# Mutating a minibinder against a tail fiber protein

The target is a tail fiber protein, shown here as: MTIFIIDGTNPIMDAVGDQPTERSITLQNKGLSDITEPFTQVLVQAGQKVTFTLIGDEAHKQLLDNLDQINGLKGNVLQIVPTEAEEPTVPASGL

The starting binder: MSKELAEQLIKFLEIAQKNNPEAKAKLEKIIERVKKEGTADIEIVEEAEKIGSEDQKAIAKLFKEKLEE

This is the structural model for those sequences.
């Protein structure tokens, strides 16, 4: 009976072959002015870091391409840094 | 300055090409012009701006500001 309904719904196969990659991205703005990343619309204030979640390899690639363009034009001020928050300290969402 | 901007413009156009397959052939022609001329012209940036997505238009605006310096 294990051949039941999996034929039209293969969530395991879809999860393995098709699942979008979730990434926690931290952007640091080392510049003197606020920068809004135009793809994600994330505002990174001057001297600040912002952490957000990006879903999908295509979105990640688009973000990287945009950052490279912004940095080439503005002087390498907006960088991806390691996520230091260790996300277990997000108490509002941990309720 | 314009040579370095031309290299950055080529990267931008290549990214726009990936993000906008409908305009791929037109962007390839523009990329070839920039490589051949070795310069970043405001006309080329404006053409790419018309083709690009909303995020590509924002980056094209940065190019225009840089070229006007």
């Amino acid at each position: 009976m294990t051949i039941f309904i999996i034929d039209g719904t293969n969530p395991i196969m879809d999860a393995v072959g098709d699942q979008p990659t979730e990434r926690s991205i931290t952007l640091q703005n080392k510049g003197l002015s606020d920068i809004t990343e135009p793809f994600t619309q994330v505002l990174v204030q001057a001297g600040q870091k912002v952490t957000f979640t990006l879903i999908g390899d295509e979105a990640h690639k688009q973000l990287l391409d945009n950052l490279d363009q912004i940095n080439g034009l503005k002087g390498n001020v907006l960088q991806i840094v390691p996520t230091e928050a260790e996300e277990p300290t997000v108490p509002a969402s941990g309720l | 300055m314009s040579k370095e901007l031309a290299e950055q413009l080529i990267k931008f156009l290549e990214i726009a090409q990936k993000n906008n397959p409908e305009a791929k052939a037109k962007l390839e022609k523009i990329i070839e012009r920039v490589k051949k001329e070795g310069t970043a012209d405001i006309e080329i940036v404006e053409e790419a701006e018309k083709i690009g997505s909303e995020d590509q238009k924002a980056i094209a605006k940065l190019f225009k500001e840089k070229l006007e310096e």

All structures and binding effects below are computed predictions, and none has been measured experimentally.

## N19R/I59K

Does the N19R/I59K variant retain less affinity than the reference, meaning the best design so far?

Result: Yes, it is predicted to retain far less. Binder N19, on helix 1, only grazes target Q62, but I59, on helix 4, rests against target P38, N66 and Q69. The variant has no reliable bound structure, perhaps because lysine brings charge into a snug site, though either mutation could be responsible. The starting design stays the reference, and only improvements are carried forward.

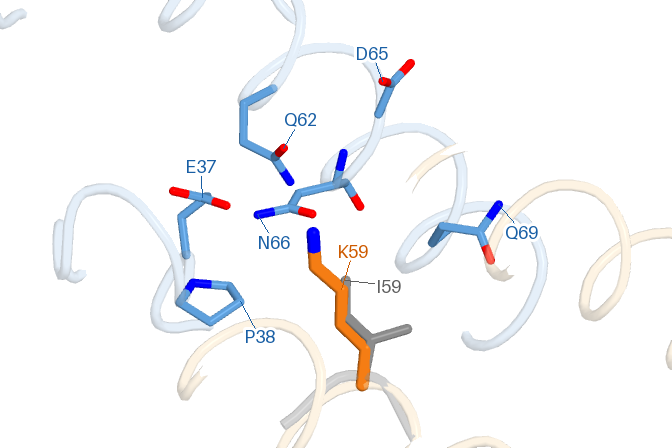
I59K overlaid on the earlier pose near target P38, N66 and Q69, with the old side chain gray, the new orange and target residues blue. In every panel, a dashed line is a polar contact in that particular model; the text counts only contacts that most of the models share.

## I15L/A58L

What's the effect of I15L/A58L on predicted binding?

Result: Negative, and strongly so. In the reference, binder I15 on helix 1 lies against target D65 and Q69, while A58 on helix 4 meets target P38. The variant cannot be placed confidently. Leucine may crowd the proline, or its different branching may fit poorly at position 15.

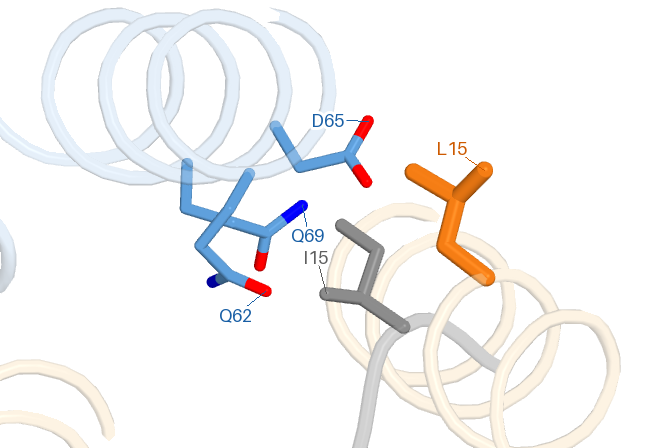
I15L overlaid on the earlier pose, beside target Q62, D65 and Q69.

## Q8W/F12N

Does Q8W/F12N hurt or help binding?

Result: It hurts predicted binding badly. On binder helix 1, Q8 hydrogen-bonds to the backbone of target G72, and F12 brushes target Q69. No dependable pose remains. Tryptophan may be too bulky there, or losing the phenylalanine may loosen the binder's own packing.

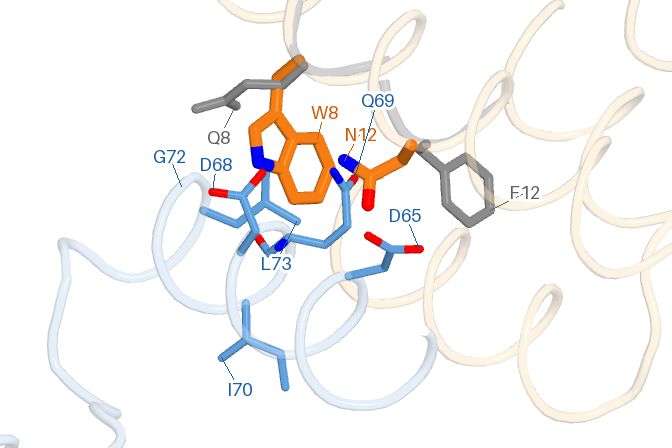
Q8W/F12N overlaid on the earlier pose, near target Q69 and G72.

## Q8L/S53N/D55N/F63W

Does Q8L/S53N/D55N/F63W damage binding?

Result: It doesn't; predicted binding improves, and this becomes the reference. Binder L8 trades the hydrogen bond to target G72 for broader packing across D68, Q69, G72 and L73, plus a backbone hydrogen bond with Q69. On helix 4, W63 keeps the contact with target L73 and adds a hydrogen bond to Q69, which phenylalanine's ring cannot donate.

Binder D55 lay against target P38 and F39 and hydrogen-bonded to Q62 and N66; neutral N55 bonds to N66 and the F39 backbone. Loop position 53 stays off the interface. Binder I15 loses its packing with target Q69, as does binder L62 with target L73. The new contacts plausibly outweigh these losses, but no single mutation can be credited.

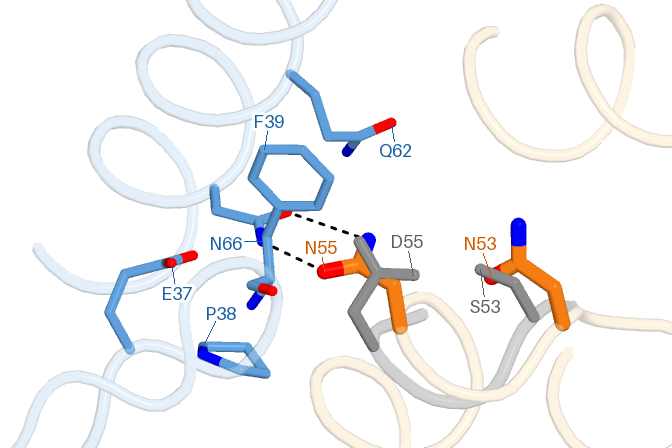
D55N and S53N, with target P38, F39, Q62 and N66.

## K18R/E49K

Is K18R/E49K something I'd regret ordering, binding-wise?

Result: Not really; predicted binding is about unchanged. Binder K18, on helix 1, has no steady contact in this reference. R18 forms a salt bridge with target D65 but approaches the positive K61, and binder N55 loses its bond to target F39. These effects may cancel. Position 49, on helix 3, stays out of contact.

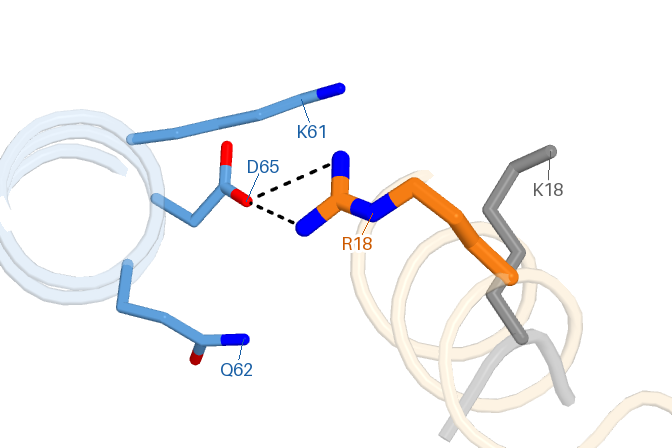
K18R beside target K61, Q62 and D65.

## L8K/K11T/I59Q/K66I

Before I put L8K/K11T/I59Q/K66I on the order sheet, does it hurt binding?

Result: Yes, predicted binding suffers severely. Binder L8 and I59 give up hydrophobic side chains for polar ones, threonine cannot replace binder K11's salt bridge to target D68, and binder K66, which leans on target L73, changes too. With no trustworthy pose, the causes cannot be separated.

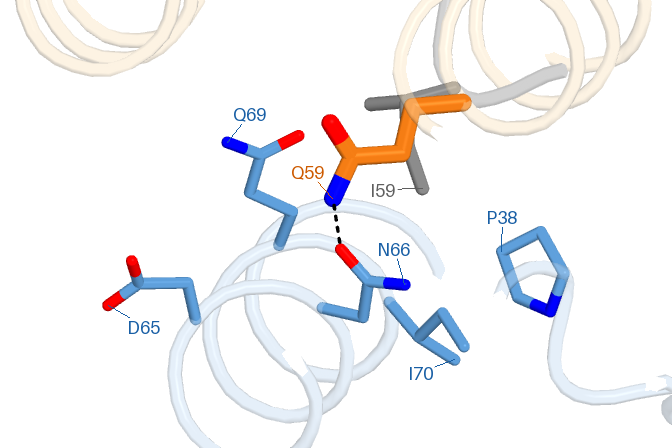
I59Q overlaid on the earlier pose, among target P38, N66 and Q69.

## L9M/I51L

Does the L9M/I51L variant retain less affinity than the reference?

Result: No, its predicted affinity is about the same. Binder positions 9 (helix 1) and 51 (helix 3) have no lasting target contact before or after. Both stay hydrophobic, which probably preserves the fold.

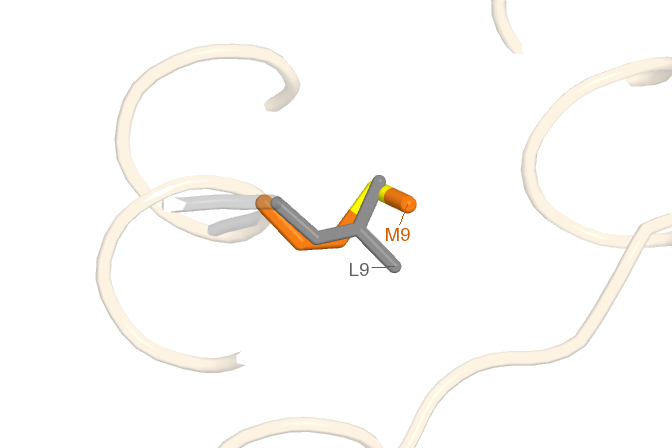
L9M, with no target residue close enough to draw.

## I15M/K18R

How does I15M/K18R affect predicted binding?

Result: Neutral. Binder M15 sits against target D65 as isoleucine did. Binder R18 again pairs with D65 while nearing target K61, so repulsion may offset the attraction.

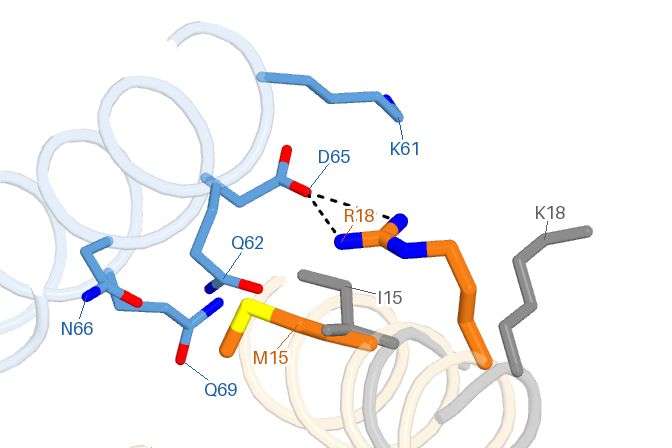
I15M/K18R with target K61, D65 and Q69.

## A40V/K61E/K64L/E69Q

Does A40V/K61E/K64L/E69Q help or hurt binding?

Result: Neither, in the prediction. Binder positions 40 and 69 lie in loops, and 61 and 64 on helix 4. None engages the target steadily in either design, which may be why even a charge reversal is tolerated.

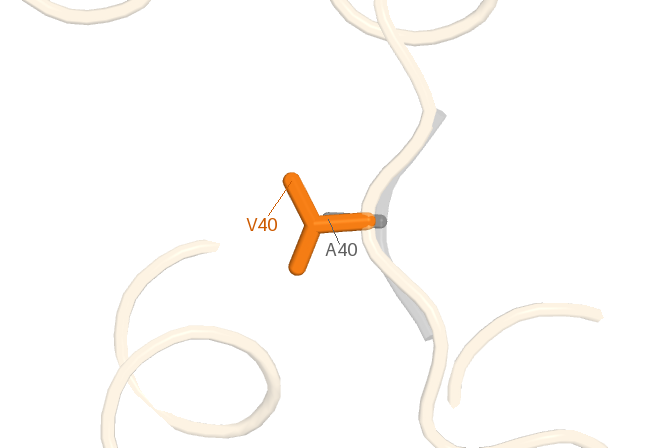
A40V, with no target residue within drawing range.

## L8P/F12L/I15L/L62V

Is binding damaged by L8P/F12L/I15L/L62V?

Result: It is; predicted binding falls sharply. The mutations alter binder L8's broad contact, F12's with target Q69, I15's with target D65, and L62's faint touch on target I70, L73 and K74. No convincing complex emerges. Proline, which lacks the backbone NH used in helical hydrogen bonds, is one plausible culprit.

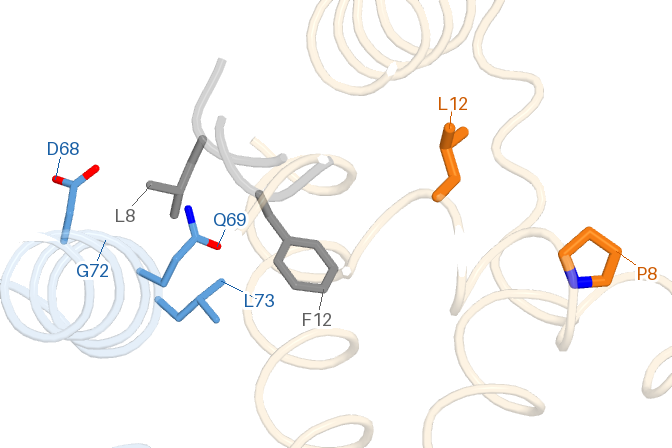
L8P and F12L overlaid on the earlier pose, facing target D68, Q69, G72 and L73.

## I15M/T39S/E54N/K66R

Would I regret ordering I15M/T39S/E54N/K66R?

Result: Not really; modelled binding stays about level. Binder M15 keeps the contact with target D65 and also reaches Q69, while R66, on helix 4, lies against target L73 as lysine did. Binder positions 39 and 54 remain uninvolved.

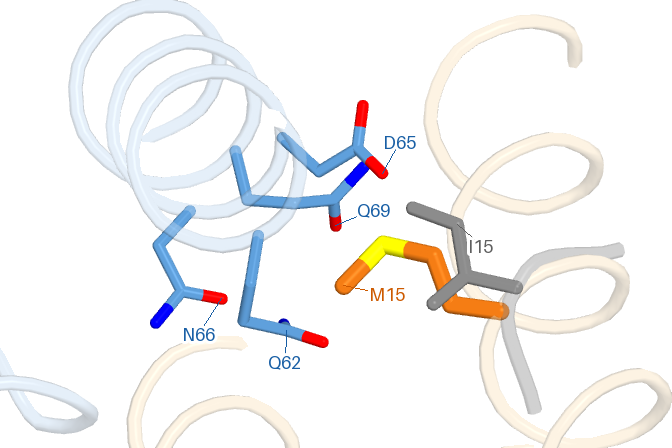
I15M near target D65 and Q69, with the old binder overlaid on the new pose.

## I15K/K66L

Before I order I15K/K66L, does it hurt binding?

Result: Yes, predicted binding suffers. Binder K15 adds a salt bridge to target D65 and packing against Q69, but L66 scarcely reaches target L73. Meanwhile, binder L8 and W63 lose their hydrogen bonds with target Q69, and L8 its packing there. The new charge pair apparently cannot make up for those losses.

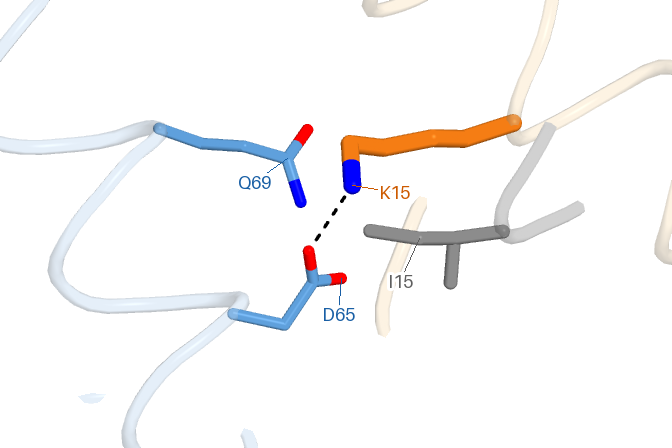
I15K beside target D65 and Q69.

## S2P/Q56D

Does the S2P/Q56D variant retain less affinity than the reference?

Result: No, it is predicted to hold more, and becomes the reference. Neither binder position 2 (helix 1) nor 56 (helix 4) contacts the target steadily, before or after. Binder N19 gains a hydrogen bond to target Q62, while binder N55 loses its bond to target F39. The contacts don't clearly explain the gain.

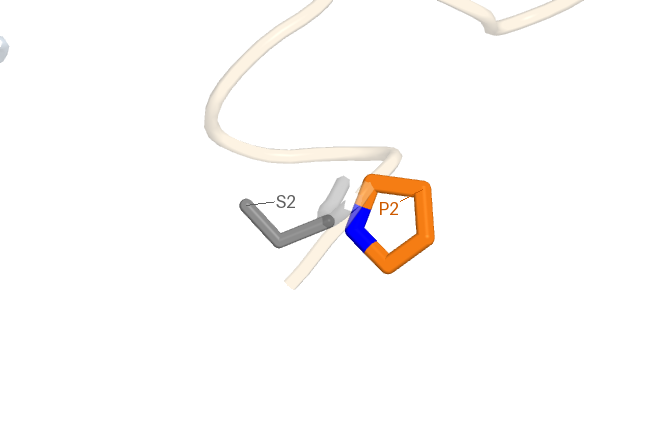
S2P, with no target residue near enough to show.

## F12Q/N55M/I59V/K66V

What's the predicted effect of F12Q/N55M/I59V/K66V on binding?

Result: Negative, by a wide margin. Methionine cannot reproduce binder N55's hydrogen bond to target N66. The valines shorten side chains that meet target P38, N66, Q69 and L73, and F12Q removes a ring lying against target Q69. Any of these could matter, and there is no reliable pose to distinguish them.

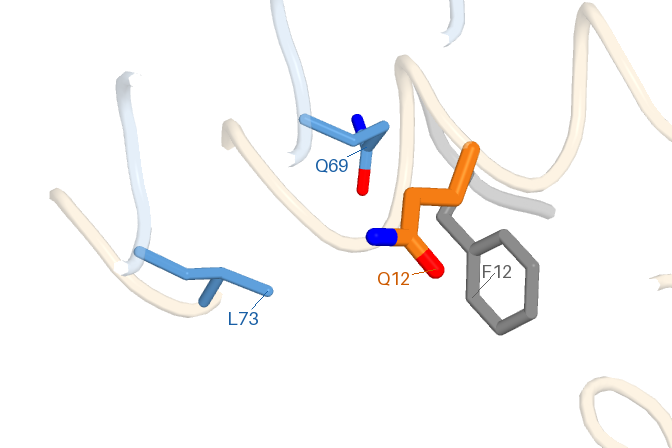
F12Q overlaid on the earlier pose, near target Q69 and L73.

## I15M/E68R

Does I15M/E68R hurt or help binding?

Result: It helps predicted binding, and both mutations join the reference. Binder M15 keeps the contact with target D65, position 68 on helix 4 stays off the interface, and binder I59 loses its packing against target P38. These contacts leave the improvement unexplained, and earlier variants containing I15M were neutral.

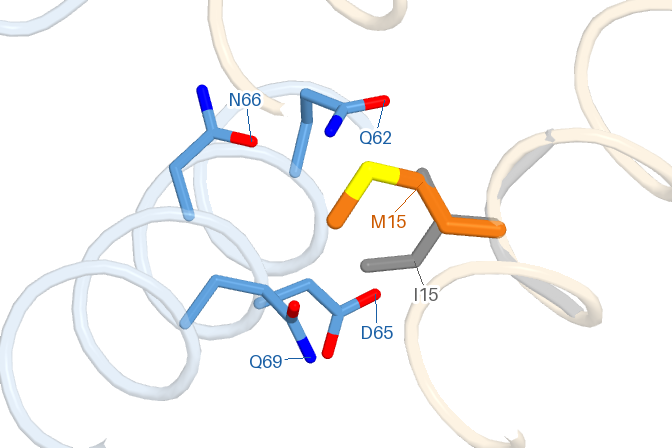
I15M with target Q62, D65, N66 and Q69.

## K11S/K18D/N55Q/I59T

Does K11S/K18D/N55Q/I59T damage binding?

Result: It does; predicted binding suffers greatly. K18D might ease repulsion from target K61, which binder K18 approaches in this reference. However, serine cannot form the salt bridge to target D68, glutamine lengthens the side chain bonding to target N66, and threonine puts a hydroxyl where isoleucine meets target N66 and Q69. The variant's bound position is too uncertain to assign blame.

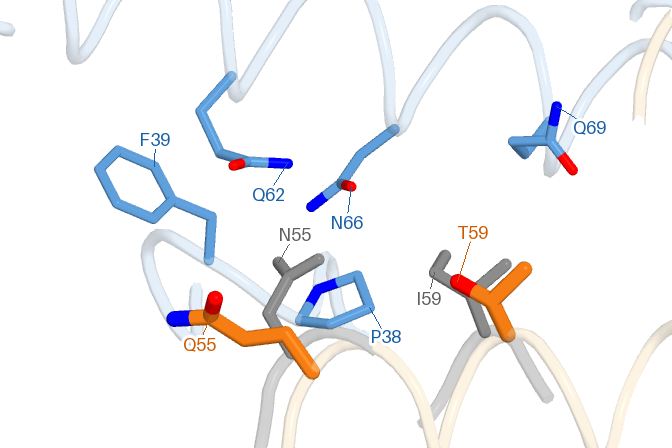
N55Q and I59T overlaid on the earlier pose, near target P38, N66 and Q69.

## M1S/K18R/K66R/E69Q

Is M1S/K18R/K66R/E69Q an order I'd regret?

Result: No, it improves predicted binding and becomes the reference. Binder R18, still near the like-charged target K61, now packs against it and forms a salt bridge with D65. Binder R66 keeps the contact with target L73 and hydrogen-bonds to its backbone. Neither terminal position makes steady contact. Arginine's reach may help, though K18R and K66R each appeared in neutral variants, so the gain may depend on context.

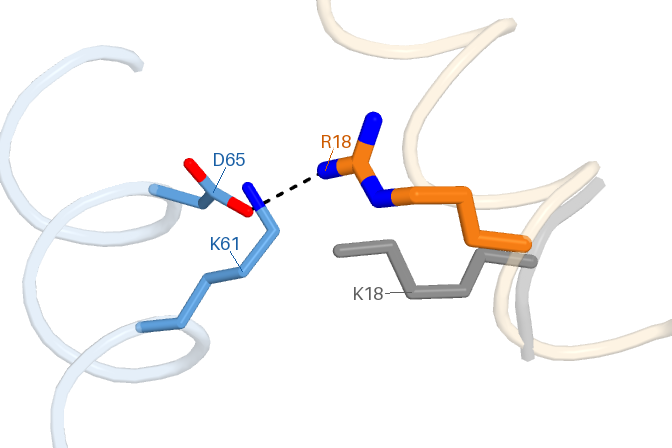
K18R beside target K61 and D65.

## L9F/W63Y

Before L9F/W63Y goes on the order sheet, does it hurt binding?

Result: No, it's predicted to be essentially neutral, so the reference stands. Like tryptophan, binder Y63 hydrogen-bonds to target Q69 and rests on L73, and it also packs against Q69. Position 9 stays out of contact. Binder I59 regains target P38 while binder K11 loses its salt bridge to target D68, possibly an even trade.

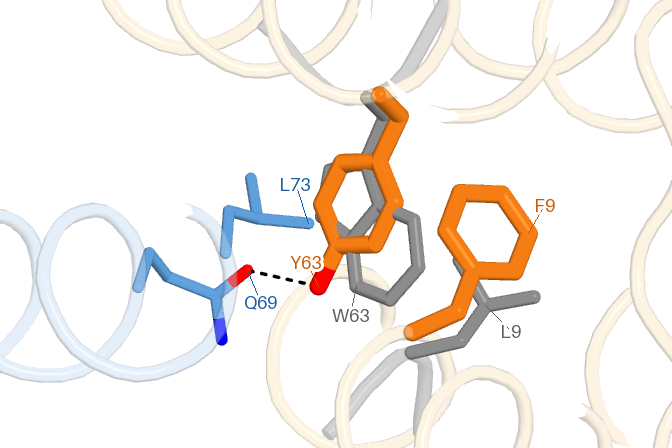
W63Y and L9F, with target Q69 and L73.

## The final design and what the target wants

The best design carries M1S/S2P/Q8L/I15M/K18R/S53N/D55N/Q56D/F63W/K66R/E68R/E69Q. It is predicted to bind far better than the start, with a confidently modelled interface.

Its sequence: SPKELAELLIKFLEMAQRNNPEAKAKLEKIIERVKKEGTADIEIVEEAEKIGNENDKAIAKLWKERLRQ

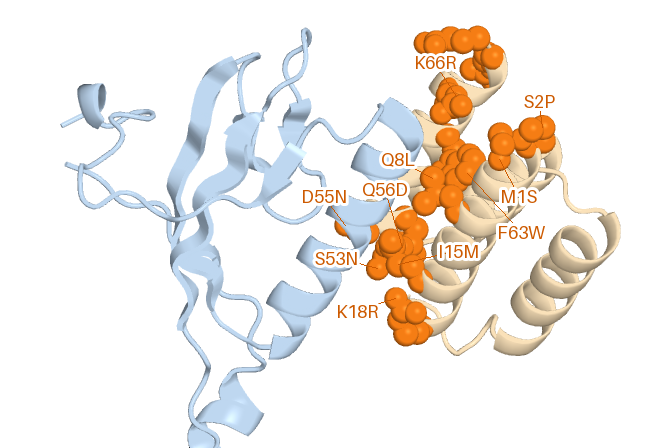
The final complex, with the target pale blue, the binder pale orange and side chains that differ from the start as orange spheres.

The predictions favor a hydrophobic patch on binder helices 1 and 4, set against the target's helical face around Q69 and L73. That means leucine at binder position 8, isoleucine at 59, methionine or isoleucine at 15, and a hydrogen-bonding aromatic, tryptophan or tyrosine, at 63. Binder F12 and the small A58, beside target P38, are present in every improved variant.

Around that patch they favor matched polar groups: binder K11 with target D68, binder R18 with target D65, binder N19 with target Q62, binder N55 with target N66, and binder R66 with the backbone of target L73.

They disfavor variants that replace binder I59 or F12, put tryptophan, lysine or proline at 8, or put leucine or lysine at 15. Those mutations always came with others, so each is a warning rather than an isolated cause. Overall, the predictions favor keeping the packing and hydrogen bonds around target Q69 intact over adding a salt bridge at their expense.